A β-strand offers a binder a repeating row of backbone hydrogen-bond donors and acceptors, much like that of any other strand. The chemical problem is to satisfy those groups while also fitting the greasy and charged side chains around them. Our site was built largely of such strands, and it belonged to a LamG domain-containing protein from the bacterial candidate phyla.

The target's sequence was: MQLFGADPSGKRSFQFLWYCSDPSQNRTIFVYSDSMTGFSLKVNQGVLEGWLFDQVSQSGTTQLQAEKWYLIQINTMMIGGWNPTGGPSHDGAYEYWLTMKVYLGGTLELTAQPEQPLSPGIMVPLINNVVTLAGMEGDGFDELRHLKRHLYESEMGDYATFLKQGRVAGKSKGSLGEPGW

We began with this 94-residue minibinder: EEEEEVVTAVVKLDDEVVLVIEVRRRGGGITITITDIDDDDYDIHIKIRIRKASEDELEFIFIVTITDADDDSSSSSTSVVVVRISLNDNRRRR

Here is the predicted structure of the unmutated complex.
Amino acid sequence: MQLFGADPSGKRSFQFLWYCSDPSQNRTIFVYSDSMTGFSLKVNQGVLEGWLFDQVSQSGTTQLQAEKWYLIQINTMMIGGWNPTGGPSHDGAYEYWLTMKVYLGGTLELTAQPEQPLSPGIMVPLINNVVTLAGMEGDGFDELRHLKRHLYESEMGDYATFLKQGRVAGKSKGSLGEPGW
Amino acid sequence: EEEEEVVTAVVKLDDEVVLVIEVRRRGGGITITITDIDDDDYDIHIKIRIRKASEDELEFIFIVTITDADDDSSSSSTSVVVVRISLNDNRRRR
């Protein structure tokens, strides 16, 4: 197995607050780039589910609660590119190694990291600049951050405490409401 | 015919567009899409504040902080741009 990426690491991190109006409703809440060629996060049967290229998924374990705010923190990485010996005929293919780690309120919830490269059939930039937050009626979002690096777990924990005590469950006016973490 | 409202705003630094923010409302659901046009070594921090301005109006306040990702400690720069987008649902056709 060989990595053929010549570019800087496609490391990104994202943080946002998400109000889960109803965990029983399956839906996509986050997309980085395109779900076919990137990373997405869904609610599926009451838990978070991370997807890579719409090809591989990993479910979380936390049962989401209705009418709660959650802090979602995500580290993504994509490495790869054209592999001249890739593909079933060994005449070339685009191959990528992807990792997505999703945290709920500073605690690791899921890791999507297949042990084999994925081939989307096209060139995918290692760095893509489109972030989409989506949801159903009643959902909410706040405090989106997008960094061109990974976050350390200590940073995630500190920020989770900060937001919980201030922005979400704080005593001042404008506080959001009930934290789910 | 479609119950969809889309508002787009741009973020500029030095007369150049660096981000495009699109807010889409369809059937009560909200989609926020952020496209980073300038792919330089900047860290982009986008705080999104959403408030209900009235019974039928949502106001989005985007506080966009752009930080030079230069790791040399001799200089660093931070730019802050505030963008406001309002989505109105003034009862259909009345």

Nothing here was measured: the structures were predicted, and every verdict on binding came from how a model judged the interface.

At the start, the binder's third strand paired with the target between N129 and G135, and its fourth strand paired with target L144 and H146. A script chose mutations in the binder, and each trial was compared with the best design so far, which I'll call the baseline.

## Trial 1: D43H

We started on the fourth strand, where D43 only grazed target K148. The prediction was that D43H made a less potent binder, so the baseline stayed. The histidine did rest against target L147 and hydrogen-bond to the backbone of K148, so the contacts don't explain the decline.

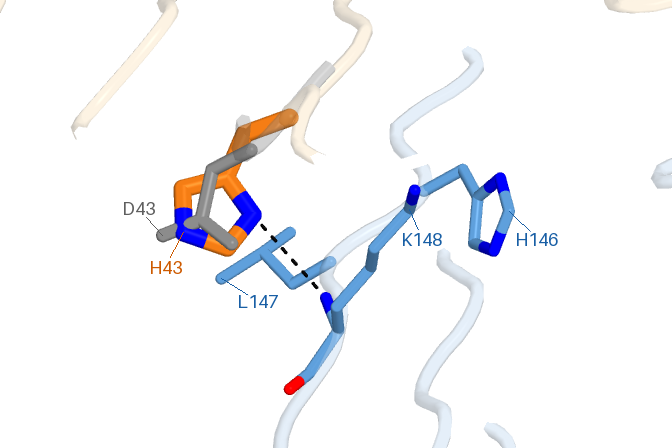
D43H beside target H146, L147 and K148, with the old side chain in gray, the new in orange and target residues in blue. Each close-up shows one of several predicted models, with close polar atoms joined by dashes; a bond that most other predictions lack is treated as absent in the text.

## Trial 2: I34L and D43E

I34L changed a residue whose backbone paired with target V131, and D43E lengthened the acid near target K148. Predicted affinity was severely compromised, and both were dropped. The model could no longer place the binder reliably. Leucine lacks the β-branching that suits strands, but either mutation could have been responsible.

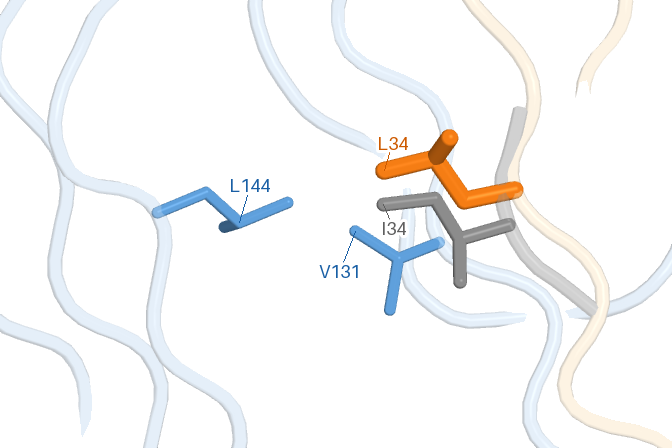
I34L with target V131 and L144.

## Trial 3: I46V and I48R

Here we examined I46V and I48R, at residues that paired with the backbone of target L144 and lay against target D142, respectively. Modelled binding was greatly diminished, and the baseline held. No dependable complex emerged. Trimming one isoleucine and replacing its neighbor with a charged residue may have removed too much nonpolar surface.

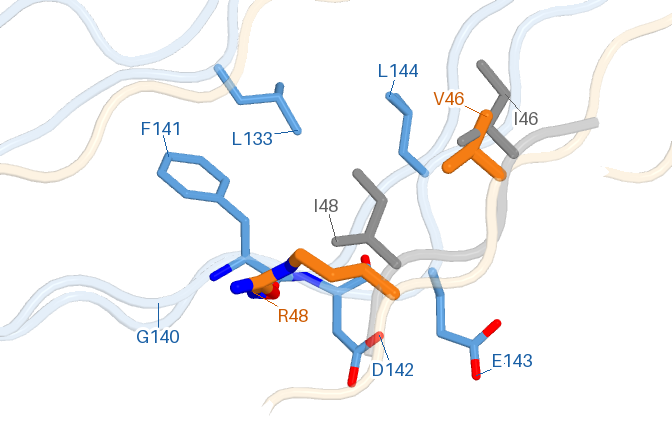
I48R and I46V near target L133, F141, D142 and L144.

## Trial 4: D40Y and I44P

D40 made a backbone hydrogen bond to target K148, and I44 paired with the backbone of target H146. Given D40Y and I44P, the model expected far weaker binding, and we kept neither. The binder's position became uncertain. Proline has no amide hydrogen and could have interrupted the pairing, although the tyrosine may also have contributed.

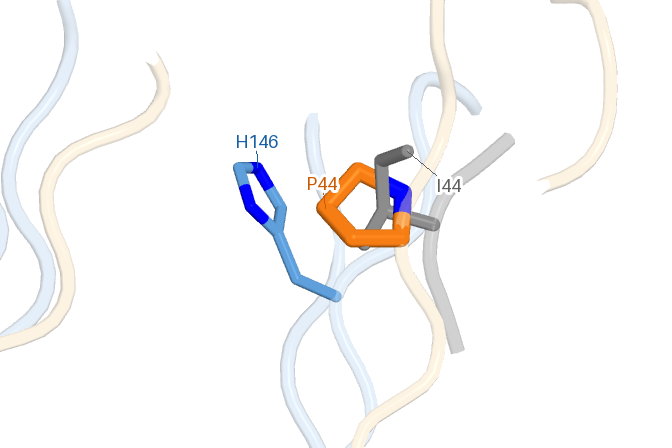
I44P next to target H146.

## Trial 5: G29I

G29I added a side chain to the third strand, where glycine had just brushed target G135, M136 and E137. In the model, this favored complex formation, and it became the baseline. The isoleucine nestled against target G135 and M136, while binder R25 gained a salt bridge to target E137. Replacing flexible glycine probably both steadied the strand and covered nonpolar surface.

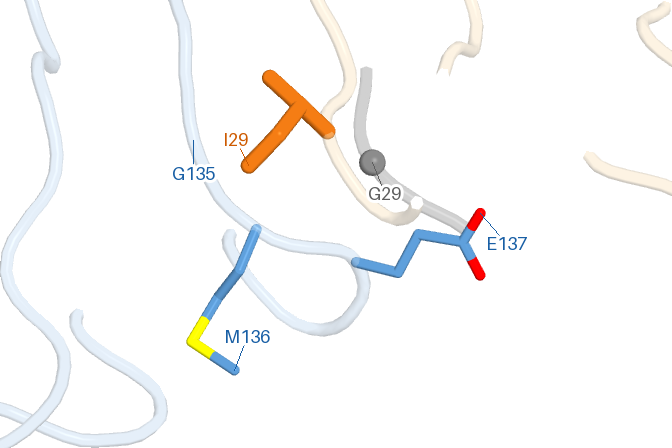
G29I alongside target G135, M136 and E137.

## Trial 6: T35W and I48Y

T35W and I48Y introduced aromatic rings. T35 had rested on target V130, while I48 lay against target F141 and D142, with a backbone hydrogen bond to the latter. One would have expected this variant to bind much more weakly, and it was set aside. With no trustworthy structure to inspect, I can only suggest that one or both rings were too bulky.

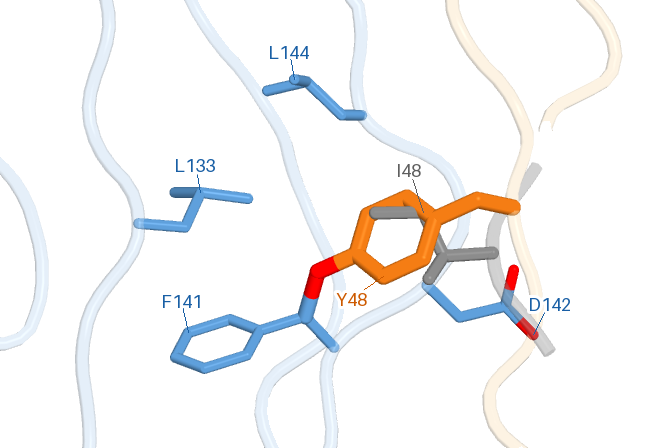
I48Y among target L133, F141, D142 and L144.

## Trial 7: D36E and K47R

D36E lengthened a residue that paired with target N129 and formed a salt bridge with target K148. K47R replaced a lysine that scarcely reached target D142 and E143. Together they were predicted to make the binder more potent, and both joined the baseline.

E36 kept the pairing and the bridge, and added a hydrogen bond to target H146. R47 formed a salt bridge with target E143, despite the like charge of target R167 nearby. Longer reach may have helped at either position.

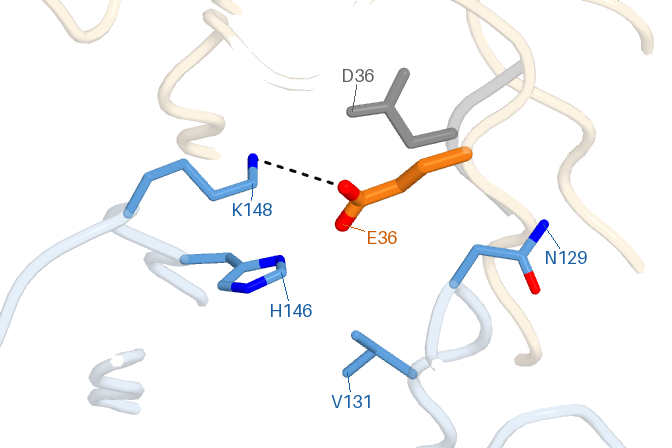
D36E with target N129, H146 and K148.

## Trial 8: R25G and I48R

R25G removed the side chain that bridged to target E137, and I48R replaced the isoleucine resting on target F141. Computed affinity was compromised, so neither was retained.

R48 kept the backbone hydrogen bond to target D142 but lost the packing on F141. The E137 bridge vanished, as did backbone pairing from binder G28 and I30 to target E137 and G135. That end of the interface seemed to have frayed, though we couldn't apportion the blame.

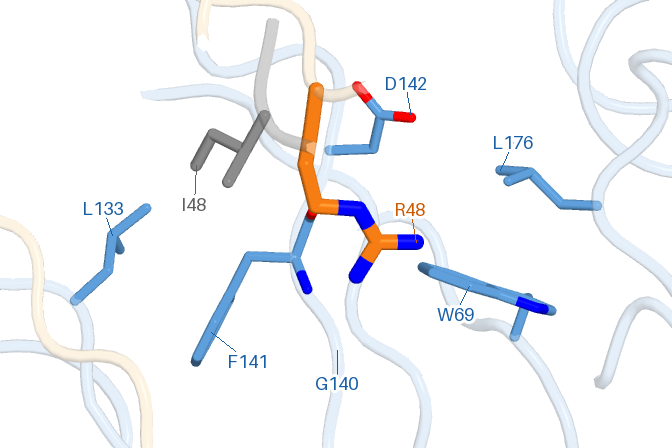
I48R near target L133, F141 and D142.

## Trial 9: I66V

Next came I66V, on the fifth strand, where the isoleucine had no lasting contact with the target. Predicted binding was essentially unaffected, and the baseline stood. Valine made no steady contact either, which probably explains the indifference.

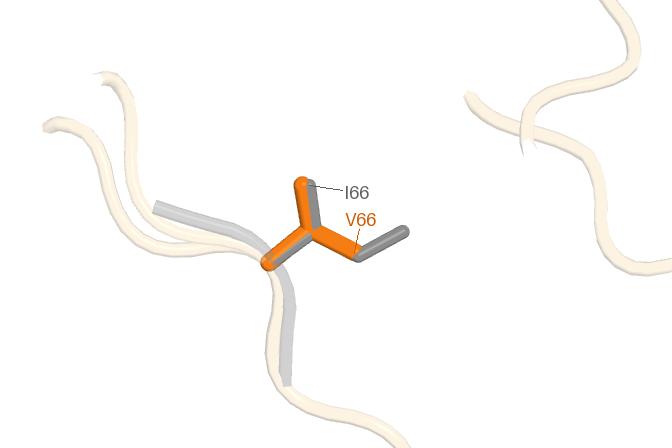
I66V, with no target residue close enough to draw.

## Trial 10: D39P and I44Y

D39P changed a loop residue that by now had no steady hold on the target, and I44Y changed the backbone partner of target H146. Given this pair, the model expected improved binding, and both entered the baseline.

P39 leaned on target N129 and made a backbone hydrogen bond to K148. Y44 preserved the pairing, packed against target L144 and H146, and added a hydrogen bond to that histidine, while binder E36 lost its own. Binder D40 gained a salt bridge to target R12. A stiffer loop, broader packing, or both could have accounted for the gain.

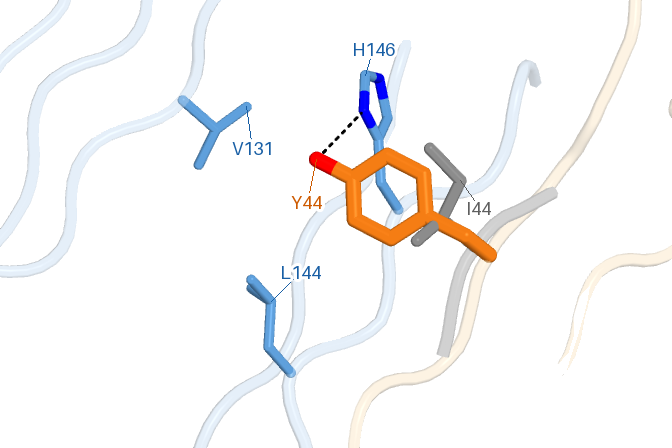
I44Y with target V131, L144 and H146.

## Trial 11: T31A

T31A shortened a side chain that sat against target T132 and A134. It seemed to leave modelled complex formation about the same, and we didn't adopt it. Alanine only skimmed that surface, suggesting that the threonine's packing mattered little.

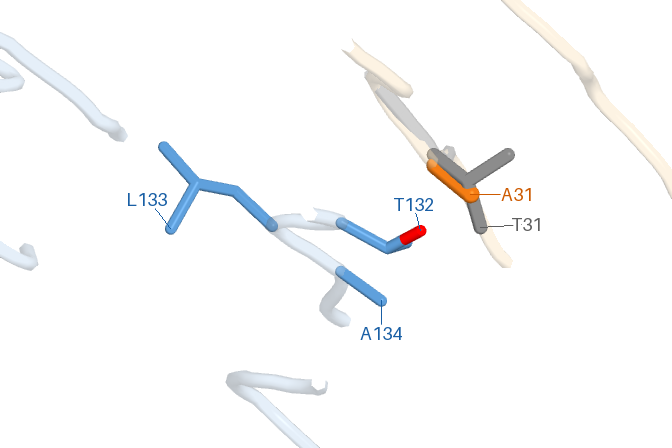
T31A opposite target T132, L133 and A134.

## Trial 12: T31A and S75P

T31A again trimmed the residue on target T132 and A134, now with S75P in a loop lacking stable target contact. One would have expected this variant to bind about as tightly as the baseline, which we kept. Alanine again made only glancing contact, and proline found no partner, so both appeared tolerable.

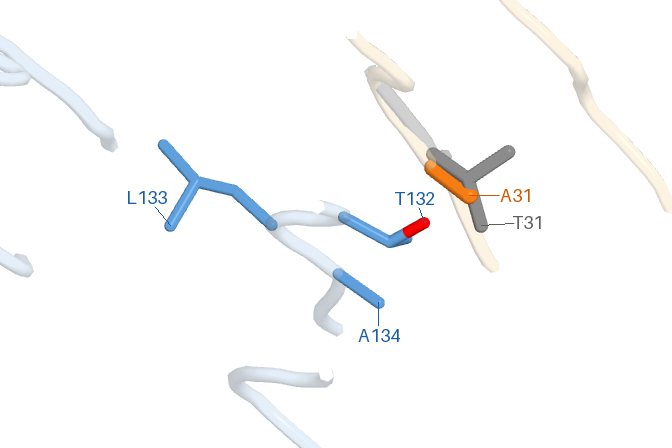
T31A beside target T132, L133 and A134.

## Trial 13: E36R and I46P

E36R reversed the charge of the residue that paired with target N129 and bridged to K148. I46P changed one that paired with target E143 and L144 and packed on the leucine. The predicted result was a far less potent binder, which was discarded. The model found no convincing arrangement. Repulsion from target K148 and proline's disruption of the strand were both plausible causes.

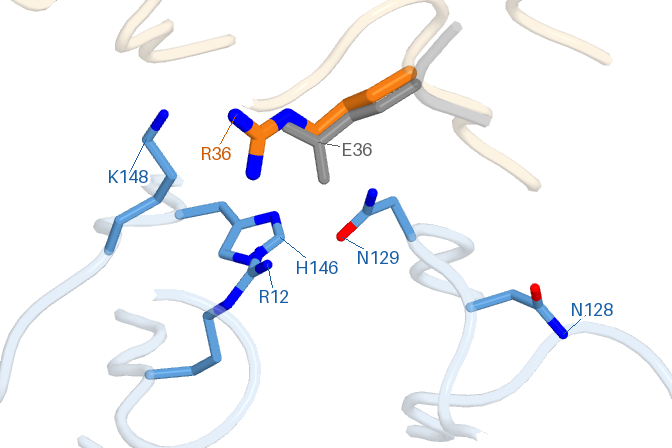
E36R near target R12, N129, H146 and K148.

## Trial 14: I29L and T35I

I29L altered the residue covering target G135 and M136, and T35I the one on target V130. Predicted affinity was about unaltered, as was our baseline. L29 still met M136, though no longer G135, and I35 still met V130. Both positions apparently accepted another medium-sized, nonpolar side chain.

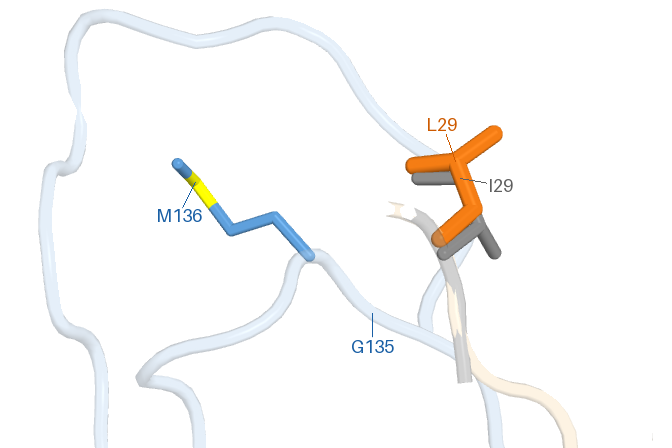
I29L with target G135 and M136.

## Trial 15: V10E

We then examined V10E on the first strand, where valine had no persistent target contact. Computed binding hardly moved, and valine stayed. The glutamate also went without a partner, so its charge presumably lay too far from the site to matter.

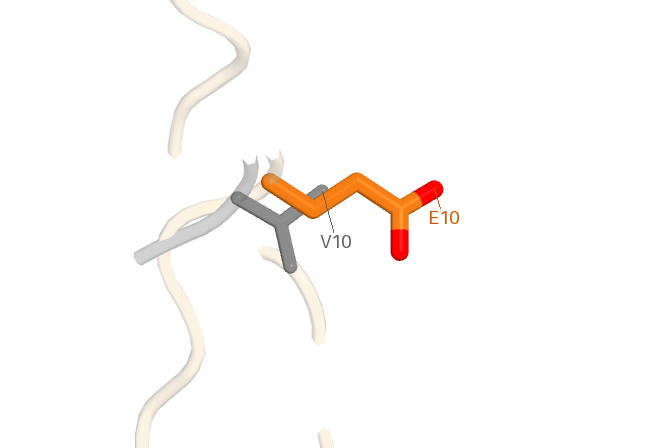
V10E, with no target residue near enough to show.

## Trial 16: R51K

R51K exchanged one positive side chain for another, at a fourth-strand position with no sustained target contact. The model expected much the same binding, and the baseline remained. Lysine likewise failed to engage the target, consistent with a position outside the interface.

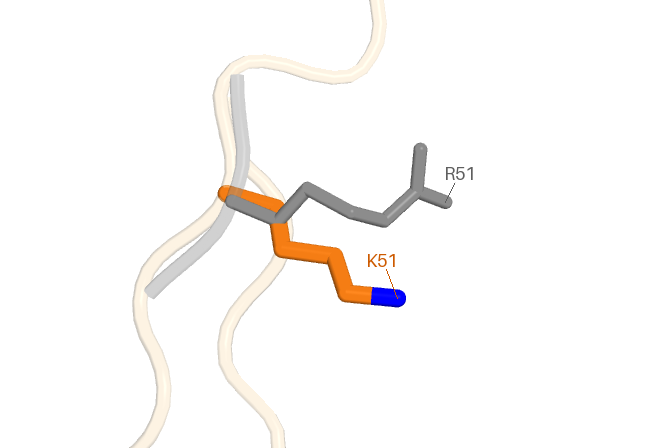
R51K, with no target residue within drawing range.

## What this target wanted

The best design carried G29I, D36E, D39P, I44Y and K47R. It was predicted to bind far better than the starting design, with a confidently modelled interface.

Its sequence was: EEEEEVVTAVVKLDDEVVLVIEVRRRGGIITITITEIDPDDYDYHIRIRIRKASEDELEFIFIVTITDADDDSSSSSTSVVVVRISLNDNRRRR

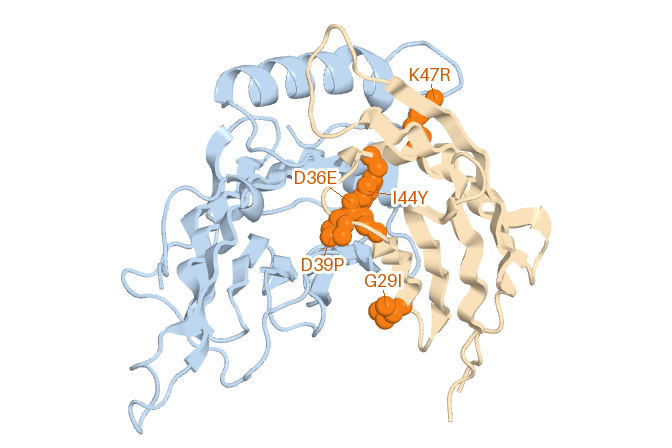
The final complex, with the target in pale blue, the binder in pale orange and side chains that differ from the start as orange spheres.

The predictions favored two well-paired binder strands. Binder G28, I30, I32, I34 and E36 followed the target's backbone from E137 to N129, while Y44 and I46 paired with target H146, L144 and E143.

Among side chains, the clearest preference was for isoleucine over glycine at binder position 29, against target M136, with leucine apparently serving too. The best design also had isoleucines at 46 and 48, on target L144 and F141, threonine at 35 on target V130, tyrosine at 44 on target H146, and proline in the loop at 39. Opposite charges met along the site: binder R25 with target E137, E36 with K148, D40 with R12, and R47 with E143. Most of these choices were never tested alone.

The predictions disfavored histidine at binder position 43. They also went against variants containing proline in the paired strands, large rings at 35 and 48, leucine at 34, glycine at 25, or arginine at 36 or 48, though each came with a second mutation. Binder positions 10, 31, 51, 66 and 75 tolerated the changes tried. Overall, the model favored keeping the backbone pairing intact and surrounding it with close packing and complementary charge.